The starting design is an 86-residue minibinder set against a methyltransferase domain-containing protein from Thermoprotei.

Target sequence: MAARGVRKNCPEGSEEKMRWGYILCIHPSVYDPSDDTYLILEFFDENPEILKGARVLEIGSGSGIISIHAIALGASRAVSIDISQLACEYTLYNAERALGDLDVAKIDVLRGDAALAMRKGSYFDLIIINPPYLPQEETTGDPLLDSALYGGKSGVEVTARILKSISERIRGNYTILLIHSSITGLNFTLEMMRSLSIRPFIVKERSFFFEKLYLIEGKKIG

Starting design: MIYEMKLEALEEDEWLPATIIFDSDKKIGKITVDKEGNKIIVEAYPSNDDGFHPDNSKDEKEQIILDKVLGRQGYKEAKNISLKEL

Folding the sequences together gives this model.
Amino acid sequence: MAARGVRKNCPEGSEEKMRWGYILCIHPSVYDPSDDTYLILEFFDENPEILKGARVLEIGSGSGIISIHAIALGASRAVSIDISQLACEYTLYNAERALGDLDVAKIDVLRGDAALAMRKGSYFDLIIINPPYLPQEETTGDPLLDSALYGGKSGVEVTARILKSISERIRGNYTILLIHSSITGLNFTLEMMRSLSIRPFIVKERSFFFEKLYLIEGKKIG
Amino acid sequence: MIYEMKLEALEEDEWLPATIIFDSDKKIGKITVDKEGNKIIVEAYPSNDDGFHPDNSKDEKEQIILDKVLGRQGYKEAKNISLKEL
Repeated sequence: MAARGVRKNCPEGSEEKMRWGYILCIHPSVYDPSDDTYLILEFFDENPEILKGARVLEIGSGSGIISIHAIALGASRAVSIDISQLACEYTLYNAERALGDLDVAKIDVLRGDAALAMRKGSYFDLIIINPPYLPQEETTGDPLLDSALYGGKSGVEVTARILKSISERIRGNYTILLIHSSITGLNFTLEMMRSLSIRPFIVKERSFFFEKLYLIEGKKIG
Repeated sequence: MIYEMKLEALEEDEWLPATIIFDSDKKIGKITVDKEGNKIIVEAYPSNDDGFHPDNSKDEKEQIILDKVLGRQGYKEAKNISLKEL
């Protein structure tokens, strides 16, 4: 198949999509940026100072759009972690398409188990978590997509495991930005954050017909 | 080419055995860090030309692999490093 146009088309199996002003390659087995993603990106655009010079950790990078935008707004480094090899490949590919060479050098893509991928004692200013949070009662038929959507039977198990890994591996007075749905145990998540010495505040909400999405800002105490 | 590096990486006050498998063509590095039999496996996907060439000296190859794989996970020190081409 001959190449057409000035920019490379997406790799076979993925589609070119416009998301938040970025032209991304989205594979069906990788989470497509959606309203939960956009809630984080809105917060970035409204509070760009939190990104200036920030060392950012993103757990569950998917397409990479959040880390890409963080770098574009002035983050000094982004470490993007996903358990899915495919998500890691597309995070890197999308970063290379969206950013210039100097900025793409600021993104480190790792395949690993949440914050366990980092040396104990690693330091970050800002940690982004958009975890799979749907209670699993169905399957899409695609195990990779299922893992991007479902957070266990209750919908909070993956979030809890991610928060524990951060508490174990990451040092400093970091801020967490965490997406949480009203269809799962919000109070459980807030109490878990407090038990890990992370003070939570709901800083944004977005309402849908049967669901509300929350953006929780958690500040590590001490 | 595929390289195998065996090393010990410093985590707090402890030197942990680790092995890196680096594919210089695909620019992917897989590191396994062993803490008392519990293995943590991570793959690094470097974003740019890593500067790695077969003609580099052994010391240069070692430093590049350490920087591009081990360093991306936050490790700052390594010792007992051995590198071989598979």

Every structure described here, like every gain, loss or tie in binding, is a computational estimate rather than a measurement.

The binder's fourth strand and the loop after it lie along a target strand, with E43 and Y45 making backbone hydrogen bonds to target R111 and V109, and V42 resting on target L110 and A117. Binder residues 72 to 75, where the helix ends, meet target R77, D108, L110 and R119. Binder E11 and E12 form salt bridges with target R169 and R171. Each step mutates the reference, the best design so far, beginning with this one.

## Step 1: E43->L + S47->L

Owing to E43->L + S47->L, the predicted complex weakens greatly. Leucine can reproduce neither E43's salt bridge with target R111 nor S47's hydrogen bond to the backbone of target V104. The variant has no reliable pose, so blaming these lost polar contacts is an inference.

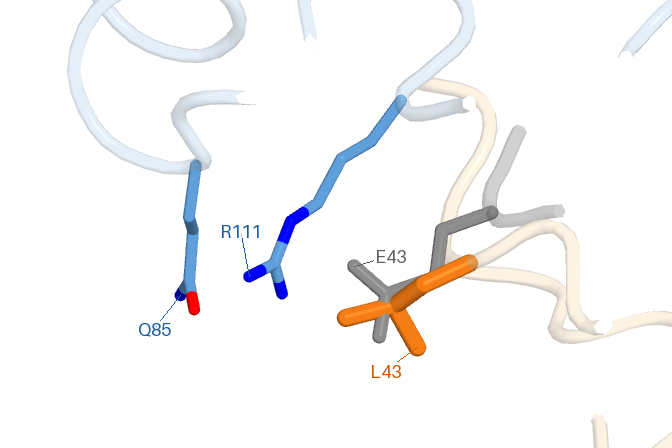
E43->L overlaid on the reference pose near target Q85 and R111, with the old side chain gray, the new one orange and target residues blue. These views use one predicted model apiece and draw its polar contacts as dashes; a bond that most other predictions lack is treated as absent in the text.

## Step 2: P46->R + G74->Q

By the model's reckoning, P46->R + G74->Q gives a far weaker binder than the reference. In the binder's loops, R46 only grazes target L92 and D108, and Q74 keeps glycine's backbone bond to target R119 while adding nothing. Binder R72 loses its backbone bond to target R77, which may explain part of the drop.

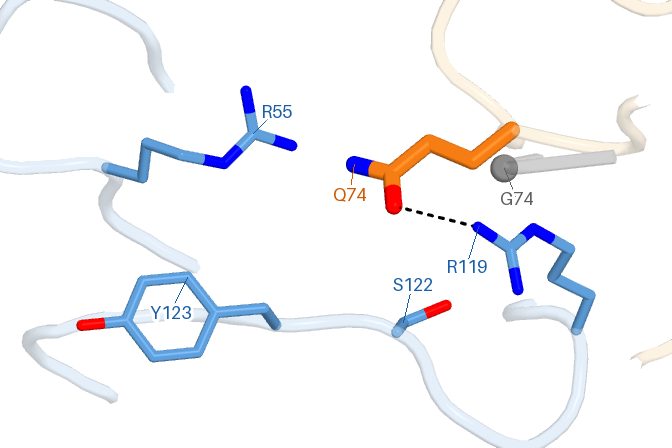
G74->Q with target R55, R119, S122 and Y123.

## Step 3: L10->V + S47->R

Set against the reference, L10->V + S47->R is predicted to bind more weakly. Binder R47 trades serine's bond to target V104 for one to the A105 backbone and a salt bridge with target D108. Position 10, on the first strand, still only skims target R119. These apparently favorable contacts do not explain the loss.

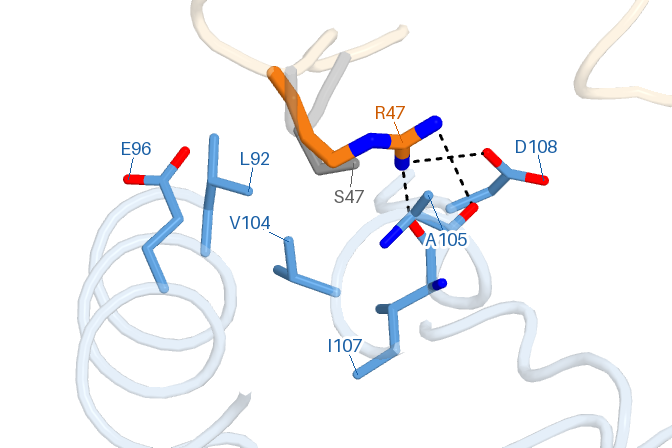
S47->R with target V104, A105 and D108.

## Step 4: R72->K + Y75->L

In predicted binding, R72->K + Y75->L is severely impaired. Yet K72 keeps the salt bridge with target D108 and the backbone bond to target R77, and L75 still leans on target R119. Perhaps a flat tyrosine ring suits that arginine better than leucine does, but the contacts reveal no cause.

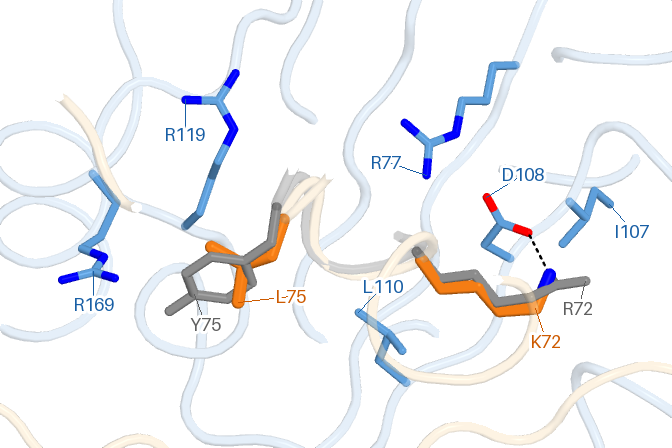
R72->K + Y75->L with target R77, D108 and R119.

## Step 5: L10->F + Q73->Y

With L10->F + Q73->Y, the modelled complex weakens sharply. F10 stays at the margin. On the helix, Y73 lies against target A117 and M118 but gives up glutamine's contact with target L110 and its hydrogen bond to the A117 backbone. Binder E11 also loses its bond to target K120. The ring may be too bulky here.

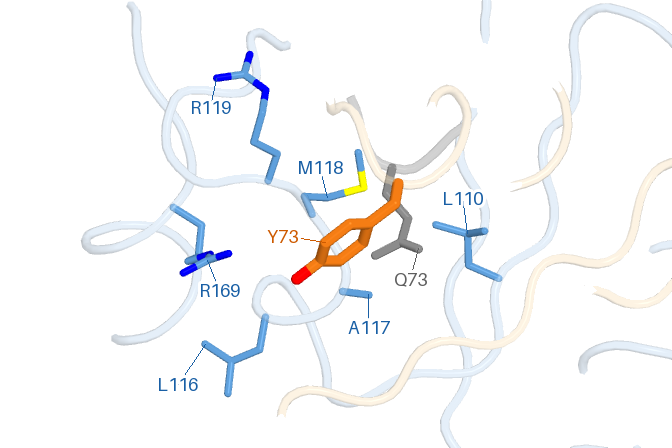
Q73->Y with target L110, A117, M118 and R119.

## Step 6: K35->E + G74->D

The model rates K35->E + G74->D a stronger binder than the reference. On the third strand, K35 has no steady partner, whereas E35 forms a salt bridge with target R169. D74 keeps the backbone bond to target R119 and adds salt bridges with target R55 and R77, a hydrogen bond to target S122 and contact with target M118.

Both mutations bring carboxylates to an arginine-rich surface, so charge complementarity is the likely reason, though their shares cannot be separated. This variant becomes the reference.

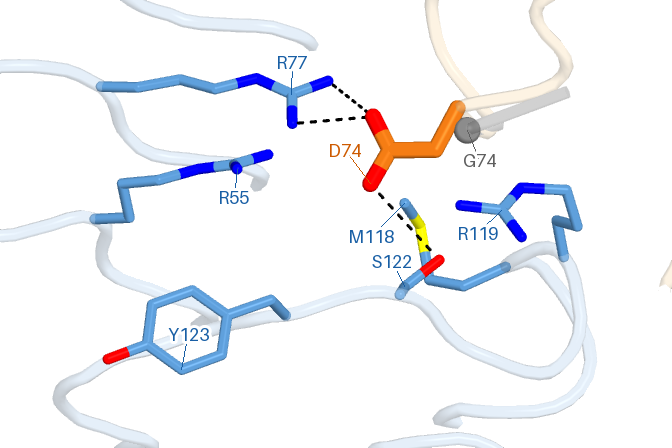
G74->D with target R55, R77, M118, R119 and S122.

## Step 7: R72->H + Y75->D

Compared with the new reference, R72->H + Y75->D is expected to bind far more weakly. The model cannot place it with confidence. Histidine, short and mostly neutral, is unlikely to keep R72's salt bridge with target D108, while aspartate removes the ring resting on target R119. An acid near an arginine is evidently no guarantee of improvement.

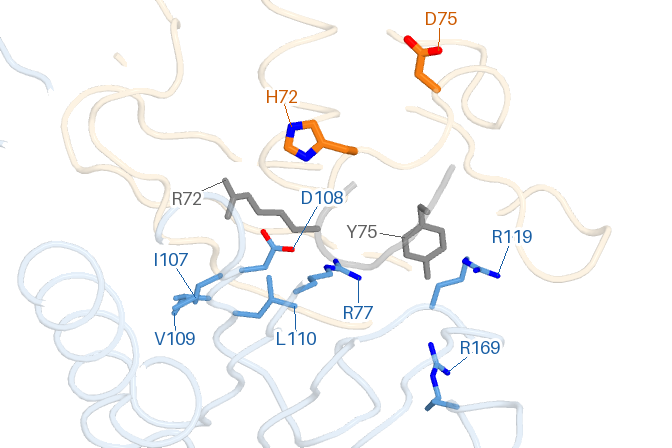
R72->H + Y75->D overlaid on the reference pose near target R77, D108 and R119.

## Step 8: R72->A + Q73->M

Binding-wise, R72->A + Q73->M is predicted to be improved. A72 surrenders the salt bridge with target D108 but sits against both D108 and L110, and M73 preserves the backbone pairing with target R119. Elsewhere, the backbones of binder N48 and G71 gain hydrogen bonds to target E96 and R77 respectively. Binder D74 loses touch with target M118 but gains a salt bridge with R119.

These scattered gains suggest that the pair lets the binder settle into a closer fit. Both mutations are carried forward in the new reference.

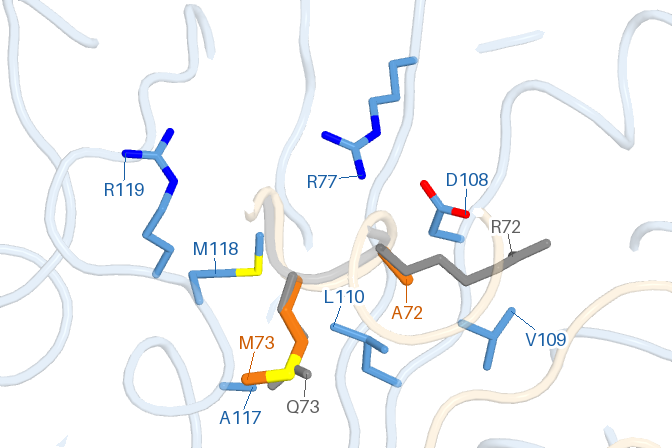
R72->A + Q73->M with target R77, D108, L110 and R119.

## Step 9: E43->D + Y75->Q

Owing to E43->D + Y75->Q, the computed complex weakens greatly, and no dependable pose emerges. Aspartate keeps E43's charge but, being one carbon shorter, may not reach target R111. Glutamine takes the aromatic ring away from target R119. Either change could be responsible.

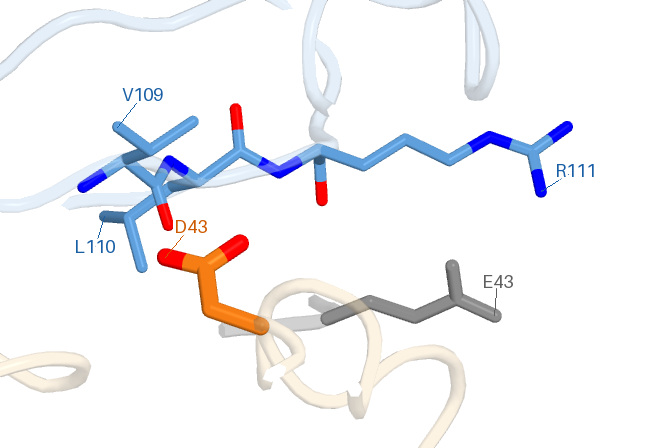
E43->D overlaid on the reference pose near target V109, L110 and R111.

## Step 10: V42->Y + M73->L

By the model's reckoning, V42->Y + M73->L binds far more weakly than the reference. Y42 leaves target L110 and reaches L116, bonding to its backbone. L73 picks up target L110 and A117, while binder E11 loses its bond to target K120. Both new side chains touch A117, so crowding is a possible cause.

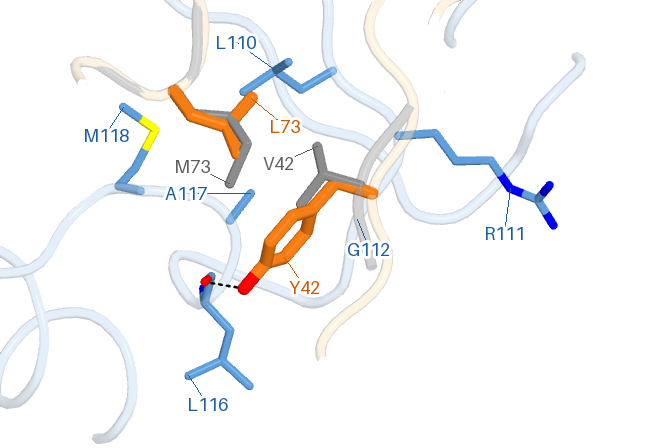
V42->Y + M73->L with target L110, L116 and A117.

## Step 11: A44->Q + N48->Q

Next to the reference, A44->Q + N48->Q has weaker predicted binding. On the fourth strand, Q44 makes fuller contact with target L110 than alanine does, but loop residue Q48 loses asparagine's hydrogen bonds to target E96. Binder A72 also parts from L110, and D74 loses its bond to target S122, hinting that the larger residue at 44 displaces the helix.

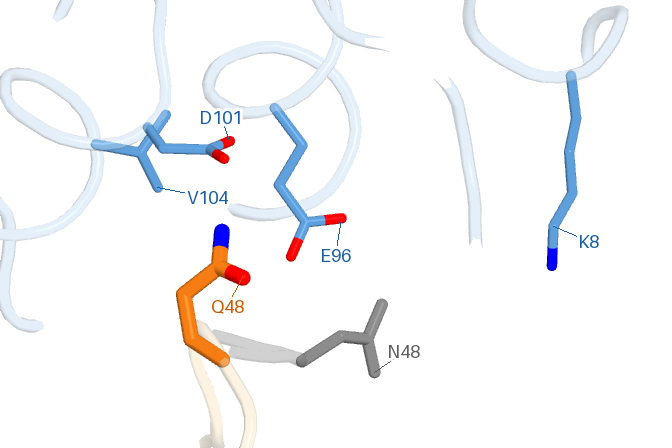
N48->Q with target K8, E96, D101 and V104.

## Step 12: E11->R + S47->A

In modelled binding, E11->R + S47->A is essentially unchanged. R11 still touches target K120 but loses the hydrogen bond to it, along with the contact with target R119 and the salt bridge with R169. Position 47 now only brushes the target as either residue. E11's contacts seem more dispensable than they look. The reference stays.

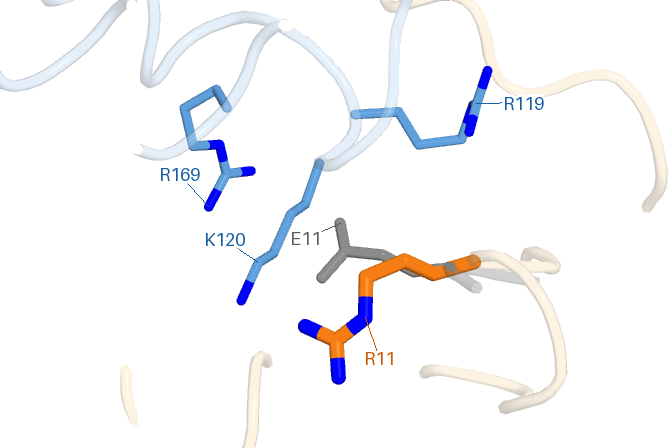
E11->R with target R119, K120 and R169.

## Step 13: A44->L + A72->M

With A44->L + A72->M, the predicted complex becomes much weaker. L44 presses on target L110, and M72 adds target V109 to alanine's contacts, but binder Y45 loses touch with target E89. Two enlarged side chains converging on L110 may wedge the partners apart.

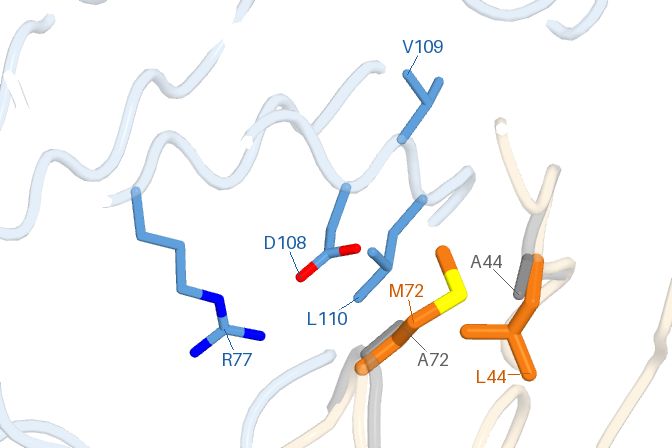
A44->L + A72->M with target R77, D108, V109 and L110.

## Step 14: E12->Y + A72->V

The model judges E12->Y + A72->V a weaker binder than the reference. Loop residue Y12 lies on target K120 and G121 but forfeits the salt bridge with target R171. V72 keeps alanine's contacts, yet neighboring G71 loses its backbone bond to target R77, possibly because branched valine sits less easily in the helix.

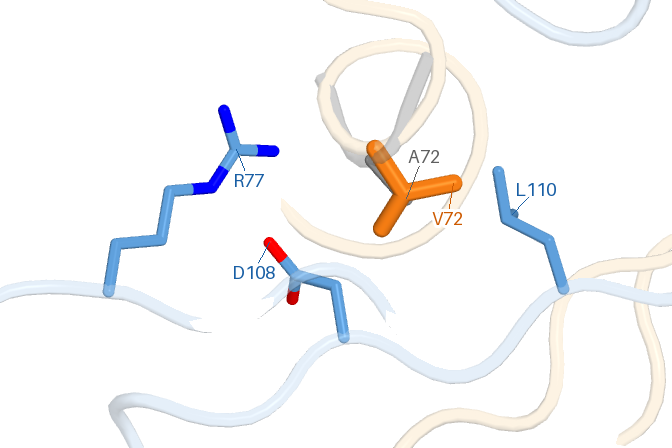
A72->V with target R77, D108 and L110.

## Step 15: Y45->L + M73->K

Against the reference, Y45->L + M73->K is computed to bind far more weakly, and its placement is uncertain. Y45 spans target C88, E89, V109 and R111, a surface that leucine probably cannot cover. K73 would also bring a positive charge near target R119. Either effect could unseat the binder.

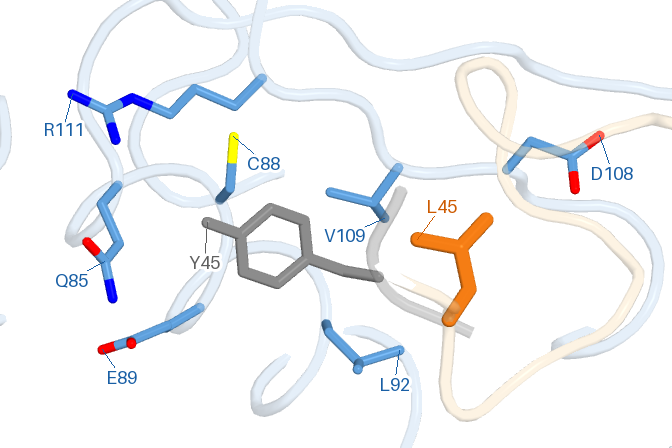
Y45->L overlaid on the reference pose near target C88, E89, V109 and R111.

## Step 16: P46->L + N48->A

Binding-wise, P46->L + N48->A is predicted to be about unchanged. Like proline, L46 hardly meets target L92. A48 loses the side-chain hydrogen bond to target E96 but retains the one from its own backbone, suggesting that the asparagine side chain matters little. Neither mutation is kept.

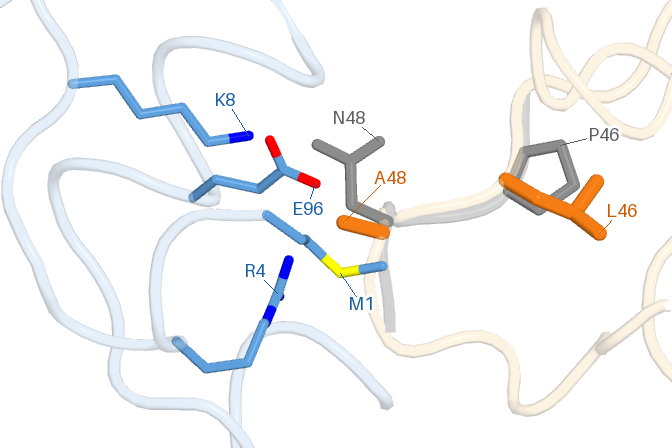
P46->L + N48->A with target M1, R4, K8 and E96.

## Step 17: E12->K + N48->Q

After E12->K + N48->Q, the modelled complex holds about as well as before, and the reference stays. K12 replaces the salt bridge to target R171 with a like-charge encounter, and binder E11 slips off target R119, at no evident net cost. Q48 keeps the backbone bond to target E96.

This tolerance points toward A44->Q in step 11 and A72->V in step 14 as the likelier liabilities, though neither is tested alone.

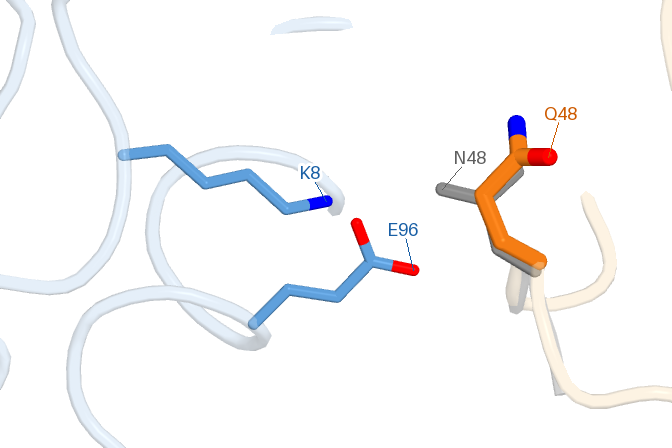
N48->Q with target K8 and E96.

## Step 18: V42->D + N48->Y

By the model's reckoning, V42->D + N48->Y is a weaker binder than the reference. D42 still touches target A117 but leaves L110, which binder M73 now contacts. Y48 keeps the backbone bond to target E96. A charge replacing valine on a nonpolar patch is the more plausible cause.

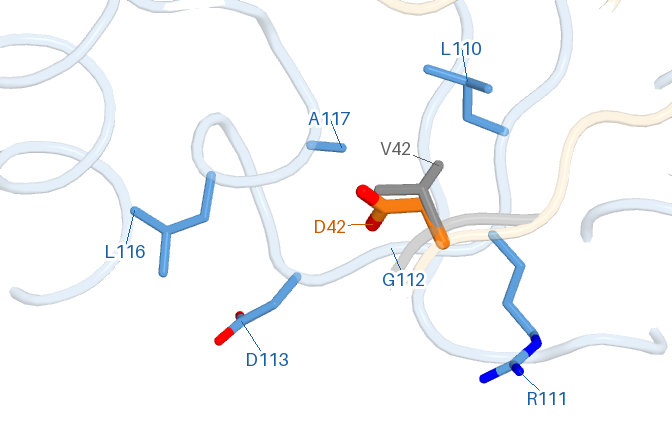
V42->D with target L110, D113, L116 and A117.

## The resulting design and what the target wants

The best design is the reference from step 8, carrying K35->E + R72->A + Q73->M + G74->D. It is predicted to bind far better than the start, with a confidently modelled interface.

Final design: MIYEMKLEALEEDEWLPATIIFDSDKKIGKITVDEEGNKIIVEAYPSNDDGFHPDNSKDEKEQIILDKVLGAMDYKEAKNISLKEL

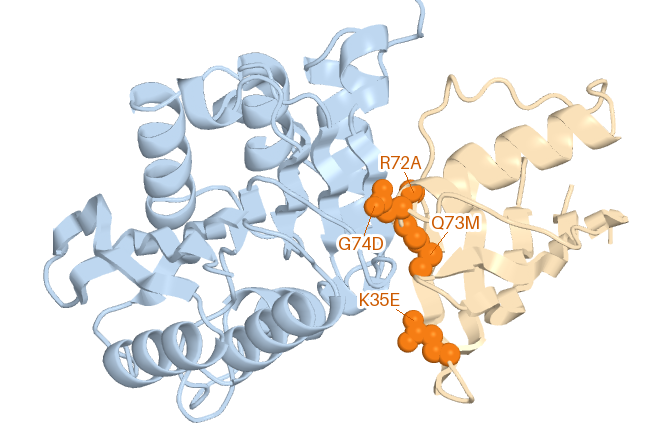
The final complex, with the target pale blue, the binder pale orange and the side chains that differ from the start as orange spheres.

The predictions favor a binder that pairs its backbone with target V109 and R111, supported by a compact nonpolar V42, a glutamate at 43 long enough to reach R111, and a broad tyrosine at 45. They also favor keeping binder Y75 against target R119. Every variant replacing one of these fares worse, although always alongside a second mutation.

Around target L110, the predictions favor small side chains, with alanine at binder positions 44 and 72, and flexible methionine beside them at 73. Toward the basic surface they favor acids: binder D74 among target R55, R77 and R119, and binder E35 by target R169. Binder positions 11, 12 and 46 to 48 each accept some substitutions.

The changes to avoid, on these predictions, are added bulk around target L110 and A117, a charge at binder position 42, and loss of the tyrosine at 45 or 75. Extra contacts alone are a poor guide, since several variants gain them and still lose predicted affinity.